Mutating an antibody Fv against a FecR N-terminal domain-containing protein

The target is a FecR N-terminal domain-containing protein from Gammaproteobacteria.

Target sequence: MRGTTTTTDMADRDPAWEQAMDWVMREHEQGALDASDQRTLHDWLAAAPAHQKAYQEARRVWLLTGMLPGEGEV

Starting Fv, with heavy chain (HC) and light chain (LC) each numbered sequentially: VH: DVQLQESGPGLVKPSQSLSLTCSVTGYSISSLYLWSWIRQFPGNKLEWMGYILGNRVLGFNPSLKSRFSITRDTSKNQFFLKLNSVTTEDTATYYCTRLGGVGLSFGFWGQGTSVTVSS VL: DIQLTQTTSSLSASLGDRVTISCRASQDVDDYLNWYQQKPDGTVKLLIYYTDDLQSGVPSRFTASGSGRDYSLAISNLEQEDIATYFCQQDGISFQTFGGGTKLEIK

In silico complex, binder last:
Amino acid sequence: MRGTTTTTDMADRDPAWEQAMDWVMREHEQGALDASDQRTLHDWLAAAPAHQKAYQEARRVWLLTGMLPGEGEV
Amino acid sequence: DVQLQESGPGLVKPSQSLSLTCSVTGYSISSLYLWSWIRQFPGNKLEWMGYILGNRVLGFNPSLKSRFSITRDTSKNQFFLKLNSVTTEDTATYYCTRLGGVGLSFGFWGQGTSVTVSS
Amino acid sequence: DIQLTQTTSSLSASLGDRVTISCRASQDVDDYLNWYQQKPDGTVKLLIYYTDDLQSGVPSRFTASGSGRDYSLAISNLEQEDIATYFCQQDGISFQTFGGGTKLEIK
Repeated sequence: MRGTTTTTDMADRDPAWEQAMDWVMREHEQGALDASDQRTLHDWLAAAPAHQKAYQEARRVWLLTGMLPGEGEV
Repeated sequence: DVQLQESGPGLVKPSQSLSLTCSVTGYSISSLYLWSWIRQFPGNKLEWMGYILGNRVLGFNPSLKSRFSITRDTSKNQFFLKLNSVTTEDTATYYCTRLGGVGLSFGFWGQGTSVTVSS
Repeated sequence: DIQLTQTTSSLSASLGDRVTISCRASQDVDDYLNWYQQKPDGTVKLLIYYTDDLQSGVPSRFTASGSGRDYSLAISNLEQEDIATYFCQQDGISFQTFGGGTKLEIK
């Protein structure tokens, strides 16, 4: 996807990525988020386009890494 | 800025274990990126070896057949490679990298450390 | 599984030239194709990700294009600092597959 990411420092610090990965890992560990967490995630996704992009990427990364054989789990 | 630097012995004898350290500055290795090792053989072929994700989640290239392990020391902001039972075919330049953030691209690389396995 | 082929292993060009380096995937990688520069001293950096997105700090004379299985990196106005080996890598189906590299020399 073409993107000019002038407002976000994706190279050095990316709080959106880390927050997205944390959400993805919580969803995996819990199976389903409770209602309070679902609302928090929804509000976070709505707060910025960068959050939506980071979440979609984190889900894709989780899927790709879960396809590797071996010890990819806690 | 995030910086990675490899260190360790440049010469290892066959059948011994290779141990390397990646020292990271500018970012915590506890973050939810994939902290990874790649090696480059003579003739330029690149091979991804494995990663650690944040504190716990591990994955590795199955071609290494459990000879490979990756560990970390968050108090020193370092992560480590151990490769057991090396042969001359493990002679390579070893890089530590940070993977993730921009898809699964290798966005940050150390300078590389040359390792020769020889008697 | 998936293979990336850079059919040209070595390229010679003059300062100021435009060169193009090709990468062909054995399967459709859905634009998840990245490019790296490895300098002669061994240092490596990401140039381009997701087909044509330029990494921060990379000069705009680096461009890229492609889709499906066929991708290319173009370097305009070649400079001495562009002497390097260029690798493609894909993160569409997996993430660990690299091309064999294309070495660029200035004659």

Every structure and binding outcome here is computed rather than measured.

Let's talk about HC Tyr51 to Arg, Val57 to Phe, Gly59 to Tyr and Phe108 to Trp. Together they are predicted to hurt binding. Phe57 reaches target Trp62, but Arg51 only grazes target Thr65, where the tyrosine sat snugly. The Fv shifts, and HC Trp48 loses target Leu68. The new aromatic contact may not repay the lost packing, and the starting design remains the current lead.

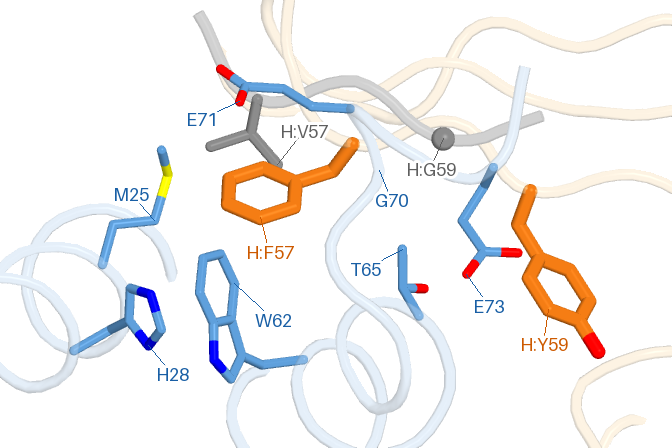
HC Val57 to Phe and Gly59 to Tyr near target Trp62 and Thr65, with old side chains gray, new ones orange and target residues blue. The close-ups each come from a single predicted structure, whose polar contacts are dashed; the description keeps to bonds found in a majority of the models.

The next step combines HC Leu34 to Gly and Gly100 to Asp with LC Tyr32 to Ile and Asp53 to Leu. Predicted affinity falls far below the current lead. No reliable bound structure emerges, so there are no new contacts to read. Removing the LC Tyr32 ring from target Arg60 is one possible cost among several.

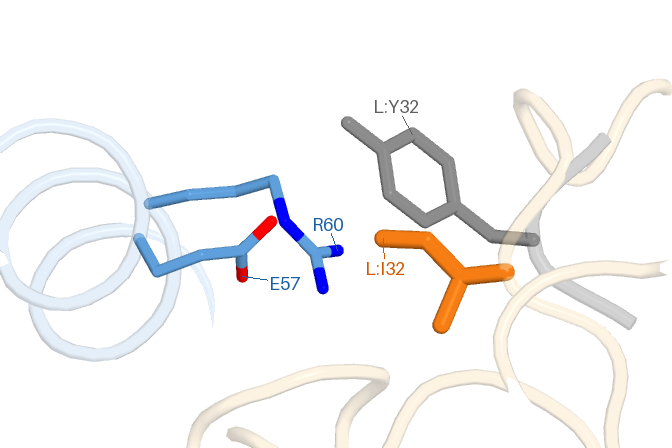
LC Tyr32 to Ile, laid onto the earlier pose beside target Glu57 and Arg60.

Scoring HC Leu32 to His suggests essentially unchanged binding. This CDR-H1 residue keeps its backbone hydrogen bond to target Trp17 and its contacts with Met21 and Asp22, while trading Met25 for Glu18. A backbone bond needs no particular side chain, which may explain the tolerance. Leucine stays.

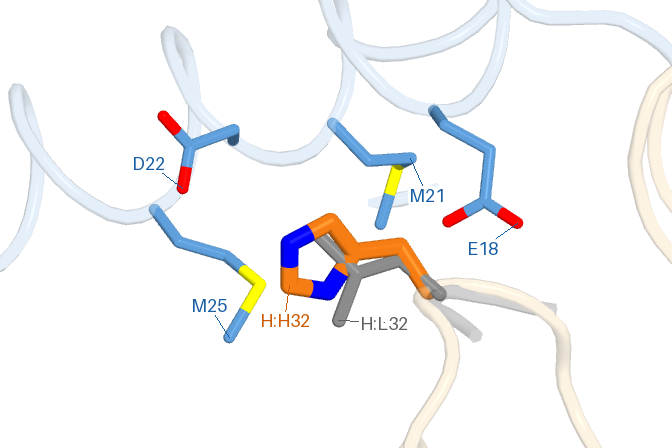
HC Leu32 to His beside target Glu18, Met21, Asp22 and Met25.

Now take HC Leu58 to Ile, in CDR-H2. It makes no real difference to predicted binding. Leucine brushes target Glu71, and isoleucine brushes Gly70 through Gly72. Swapping similar hydrophobes at such a loose contact plausibly matters little, and the lead is unchanged.

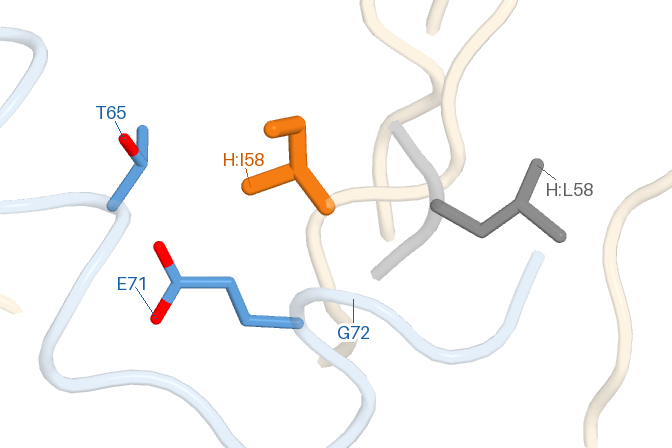
HC Leu58 to Ile near target Thr65, Glu71 and Gly72.

With HC Gly103 to Val plus LC Tyr32 to Pro, Ser94 to Gly and Phe95 to Tyr, predicted affinity declines. Pro32 gives up target Arg60, and Tyr95 gives up Leu68. The Fv moves, taking HC position 103 from the target's Glu57 to Val61 stretch toward Met10. Losing both light-chain ring contacts is a plausible cause, and the set is dropped.

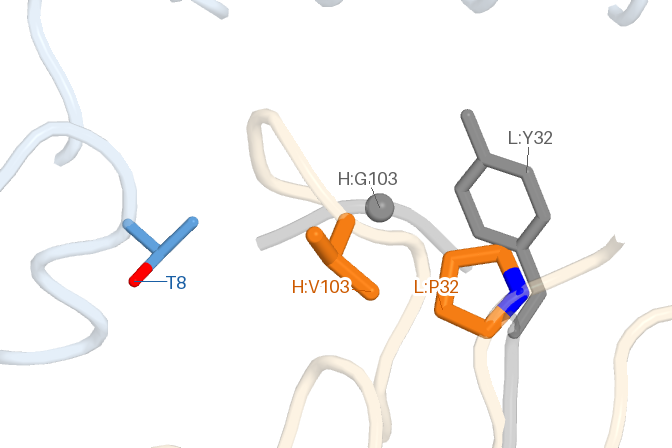
HC Gly103 to Val and LC Tyr32 to Pro with target Thr8, the old binder laid onto the new pose.

Scoring HC Val102 to Phe suggests better binding. Valine at this CDR-H3 position has no stable partner, whereas the ring lies against target Lys53 and Glu57. Both are charged, but their carbon stems offer surface that a larger hydrophobe can cover. HC Val57 also gains backbone pairing with target Gly72. This single mutation makes the new lead.

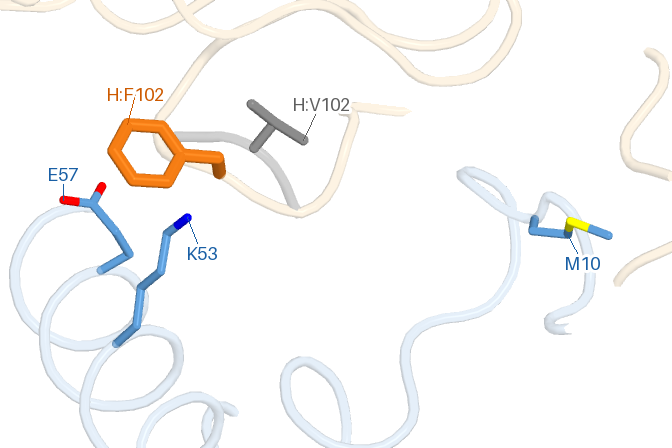
HC Val102 to Phe with target Met10, Lys53 and Glu57.

Next come HC Tyr33 to Phe and LC Ile93 to Thr. The pair is predicted to help binding. Phe33 loses tyrosine's hydrogen bond to the target Asp14 backbone but nestles against Asp14, Trp17 and Glu18, and HC Arg98 gains a salt bridge to Asp14. LC position 93 only skims target Leu64 either way. The contacts hint at Phe33, though neither mutation is tested alone. Both carry forward.

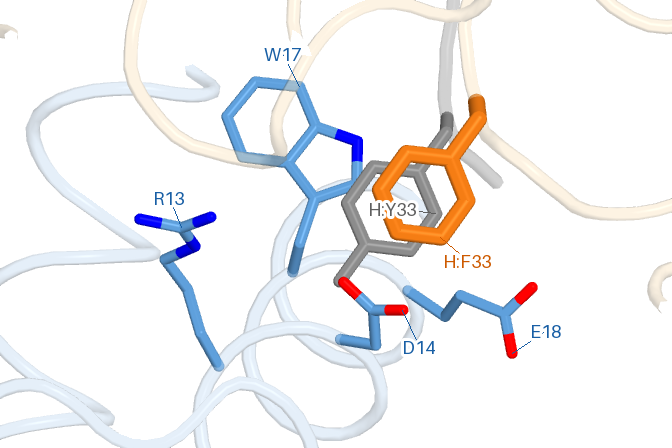
HC Tyr33 to Phe among target Arg13, Asp14, Trp17 and Glu18.

For HC Leu32 to Tyr and Phe102 to Val with LC Gln55 to Ala and Thr93 to Ile, the modelled result is a steep decline. Tyr32 adds a hydrogen bond to target Asp22, but Val102 abandons Lys53 and Glu57, and Ala55 cannot make glutamine's hydrogen bond to Arg13. The Fv shifts and loses heavy-chain contacts with target Leu68. Undoing Phe102 probably contributes. The lead stands.

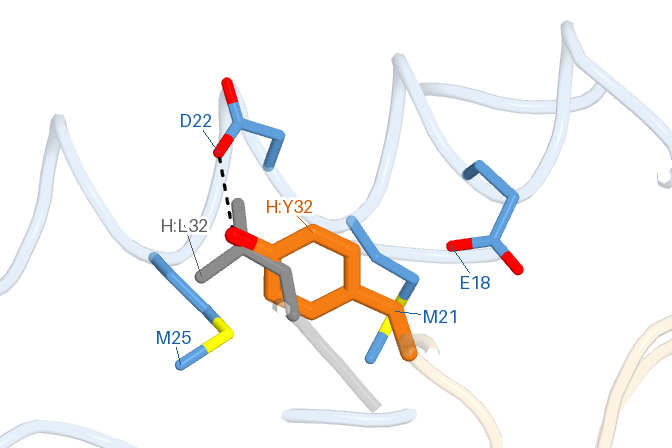
HC Leu32 to Tyr beside target Glu18, Met21, Asp22 and Met25.

Scoring HC Phe33 to Asn with Arg56 to Ile suggests much poorer binding. Asn33 keeps only a faint touch on target Glu18, and neighboring HC Leu32 loses its backbone bond to Trp17. Ile56 drops arginine's already light target contacts. The missing ring looks like the larger loss, and neither mutation is kept.

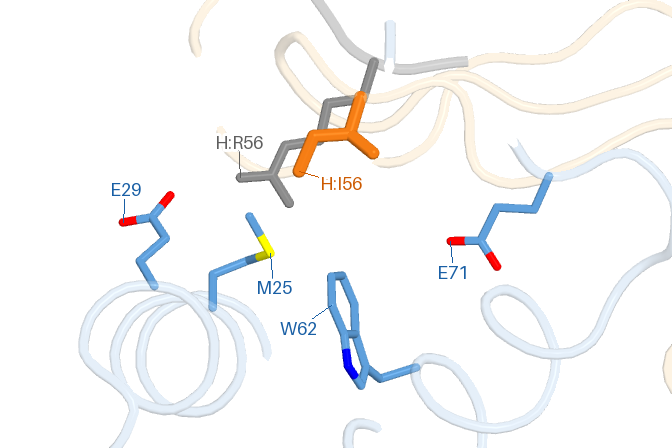
HC Arg56 to Ile near target Met25, Glu29, Trp62 and Glu71.

Let's talk about HC Leu32 to Phe, Leu58 to Ile and Leu104 to Ile, plus LC Gly92 to Ser. They are expected to hurt binding. Phe32 reaches target Met25 but loses the backbone bond to Glu18, while the other three keep their partners. Elsewhere, contacts with target Leu68 and Pro69 disappear, and LC Asp91 comes close to the like-charged target Glu57. Small costs may be adding up, and the lead holds.

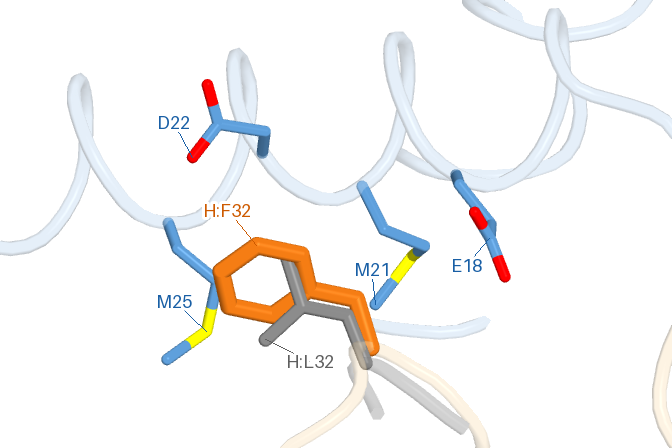
HC Leu32 to Phe beside target Glu18, Met21, Asp22 and Met25.

LC Phe95 to Leu leaves predicted affinity about level with the current lead. Although this CDR-L3 ring meets target Leu68 in the starting design, it has no lasting contact in the current lead, and neither does leucine. There seems to be little to lose here. The mutation is not adopted at this step.

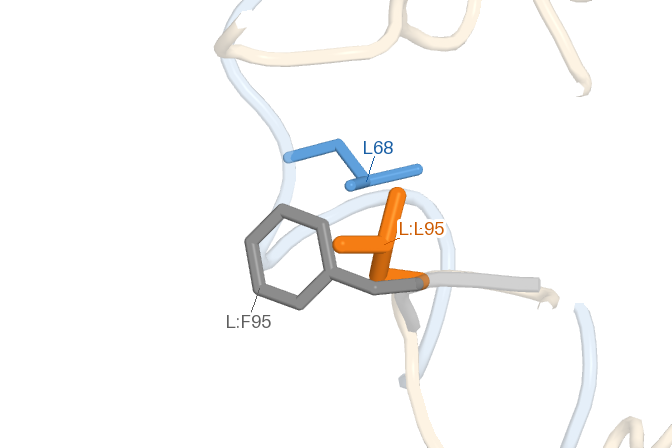
LC Phe95 to Leu near target Leu68.

Scoring HC Phe33 to Ser suggests far poorer binding. Serine loses the ring's hold on target Asp14, Trp17 and Glu18. The Fv shifts, breaking both the HC Leu32 backbone bond to Trp17 and the HC Arg98 salt bridge to Asp14. As a lone mutation, this is good evidence that the ring supports the surrounding interface. Phe33 stays.

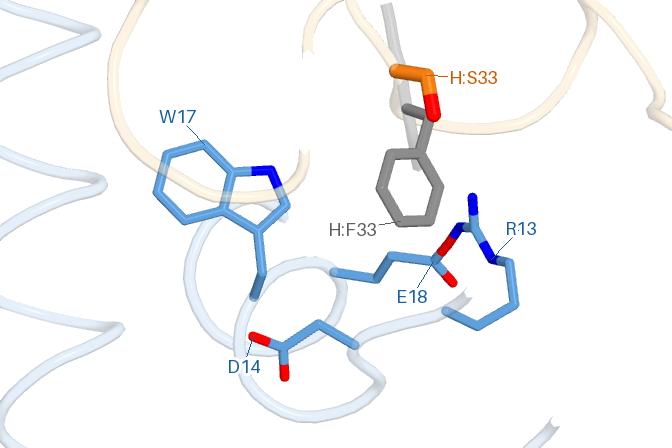
HC Phe33 to Ser among target Arg13, Asp14, Trp17 and Glu18.

Now consider HC Leu58 to Met and Leu99 to Val with LC Phe95 to Leu and Gln96 to Thr. They are predicted to help binding. Met58 keeps target Thr65 and adds Trp62, a good partner for a long, flexible, sulfur-bearing side chain. Leu95 just reaches target Leu68, while Val99 and Thr96 make no consistent contact. Met58 is the most visible candidate, but its effect is not isolated. All four enter the lead.

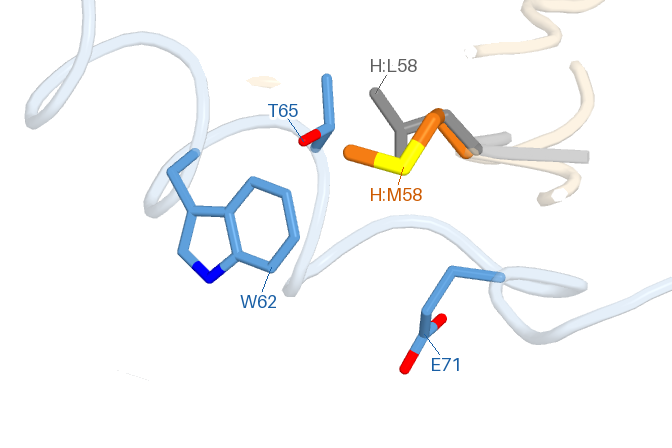
HC Leu58 to Met with target Trp62, Thr65 and Glu71.

Pairing HC Phe33 to His with Phe102 to Val lowers predicted affinity. His33 keeps the ring contacts and adds a hydrogen bond to target Glu18, although HC Leu32 loses its own bond there. Val102 leaves target Lys53 and Glu57 for Arg13. Given the earlier gain from Phe102, that reversal likely accounts for some of the drop. The lead is unchanged.

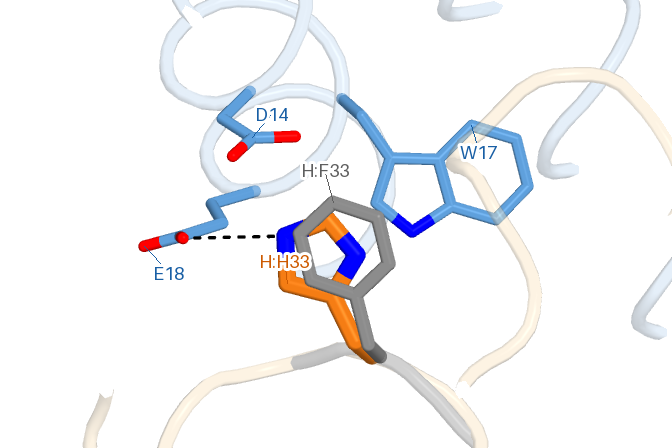
HC Phe33 to His with target Asp14, Trp17 and Glu18.

Scoring HC Arg56 to Val, Val57 to Arg and Gly103 to Trp with LC Gly92 to Glu suggests much poorer binding. Arg57 hydrogen bonds to target Trp62 and Thr65, but the backbone pairing with Gly72 goes. Val56 trades target Trp62 and Gly72 for Met25. Trp103 meets target Val61 and Leu64 but loses glycine's backbone bond to Glu57. The Fv shifts, and the new contacts apparently fail to replace the old. The set is rejected.

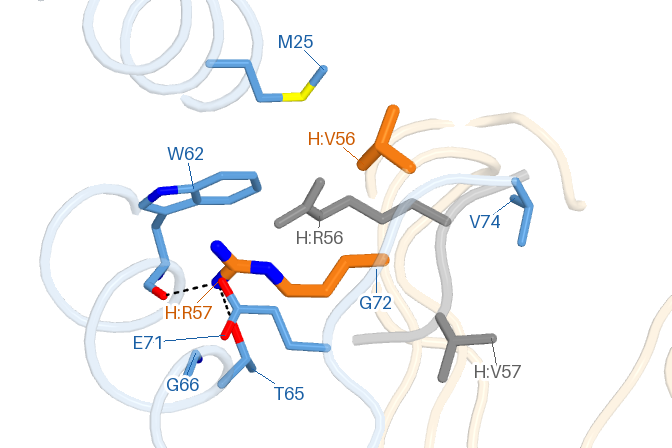
HC Val57 to Arg and Arg56 to Val near target Met25, Trp62, Thr65 and Gly72.

Let's talk about HC Ser31 to Trp and Phe60 to Leu with LC Ser56 to Gly and Thr93 to Ala. They are predicted to hurt binding. Trp31 gains target Arg13, but Leu60 slips from Pro69 and Gly70 to Glu71, losing a backbone hydrogen bond. LC Gly56 releases target Met10, and the HC Arg98 salt bridge to Asp14 breaks. Any of these losses could matter, and the lead stays.

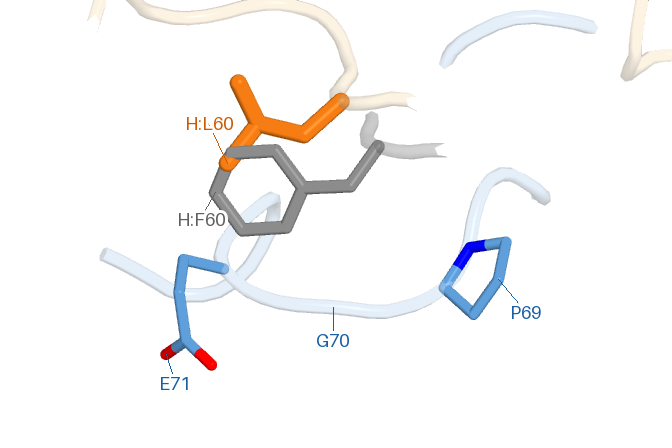
HC Phe60 to Leu beside target Pro69, Gly70 and Glu71.

With HC Phe33 to His and Asn55 to Asp, predicted affinity falls below the current lead. His33 again bonds to target Glu18 while HC Leu32 loses its backbone bond there, so the extra bond may be only an exchange. Asp55 loses a faint contact with target Glu73 and Val74, perhaps through charge repulsion. Neither mutation is kept.

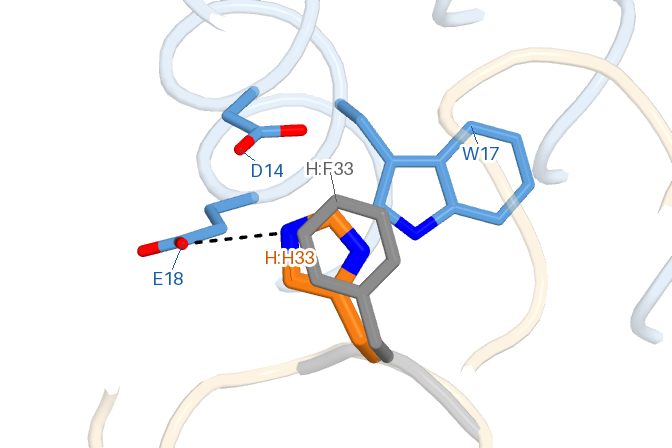
HC Phe33 to His alongside target Asp14, Trp17 and Glu18.

Scoring HC Leu53 to Ile, Gly101 to Ser and Gly103 to Arg with LC Gln55 to Thr suggests far poorer binding. Ser101 hydrogen bonds to target Asp14, Arg103 forms a salt bridge with Glu57, and Ile53 moves from Met25 to Met21. However, the Fv shifts, the HC Arg98 salt bridge breaks, and LC Thr55 lacks the bond to target Arg13. Replacing CDR-H3 glycines may distort the loop, though no step tests that alone. The lead stands.

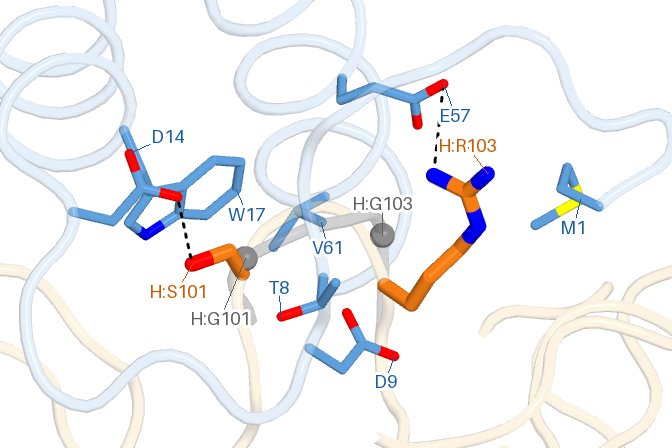
HC Gly101 to Ser and Gly103 to Arg near target Asp9, Asp14, Trp17 and Glu57.

The best design overall carries HC Phe33, Met58, Val99 and Phe102 with LC Thr93, Leu95 and Thr96. It is predicted to bind far better than the start, with a confidently modelled interface.

Final sequence: VH: DVQLQESGPGLVKPSQSLSLTCSVTGYSISSLFLWSWIRQFPGNKLEWMGYILGNRVMGFNPSLKSRFSITRDTSKNQFFLKLNSVTTEDTATYYCTRVGGFGLSFGFWGQGTSVTVSS VL: DIQLTQTTSSLSASLGDRVTISCRASQDVDDYLNWYQQKPDGTVKLLIYYTDDLQSGVPSRFTASGSGRDYSLAISNLEQEDIATYFCQQDGTSLTTFGGGTKLEIK

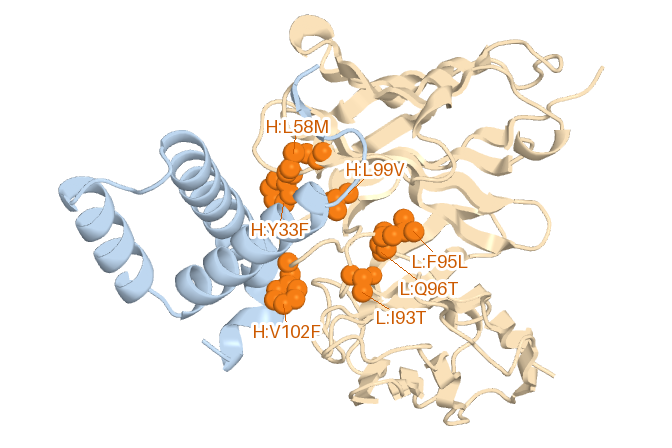
The final complex, with the target pale blue, the binder pale orange and side chains that differ from the start as orange spheres.

So what does this target want? The predictions most clearly favor two hydrophobic rings: HC Phe33 against target Asp14, Trp17 and Glu18, and HC Phe102 across target Lys53 and Glu57. With less direct evidence, they favor a flexible hydrophobe at HC 58 for target Trp62 and Thr65, and keeping HC Trp48 and Tyr51 against target Leu68. HC 32 accepts leucine or histidine, with its backbone bonded to target Trp17.

The favored polar contacts are HC Arg98 to target Asp14, LC Gln55 to target Arg13, and LC Tyr32 and Asp91 to target Arg60. Backbone bonds run from HC Val57, Phe60 and Gly103 to target Gly72, Pro69 and Glu57, respectively.

The predictions argue against a small polar residue at HC 33. More tentatively, since these changes come only in combinations, they disfavor histidine there, removing the LC Tyr32 ring and replacing the CDR-H3 glycines. Be wary, too, of new hydrogen bonds or salt bridges that come with a shifted Fv and the loss of established contacts.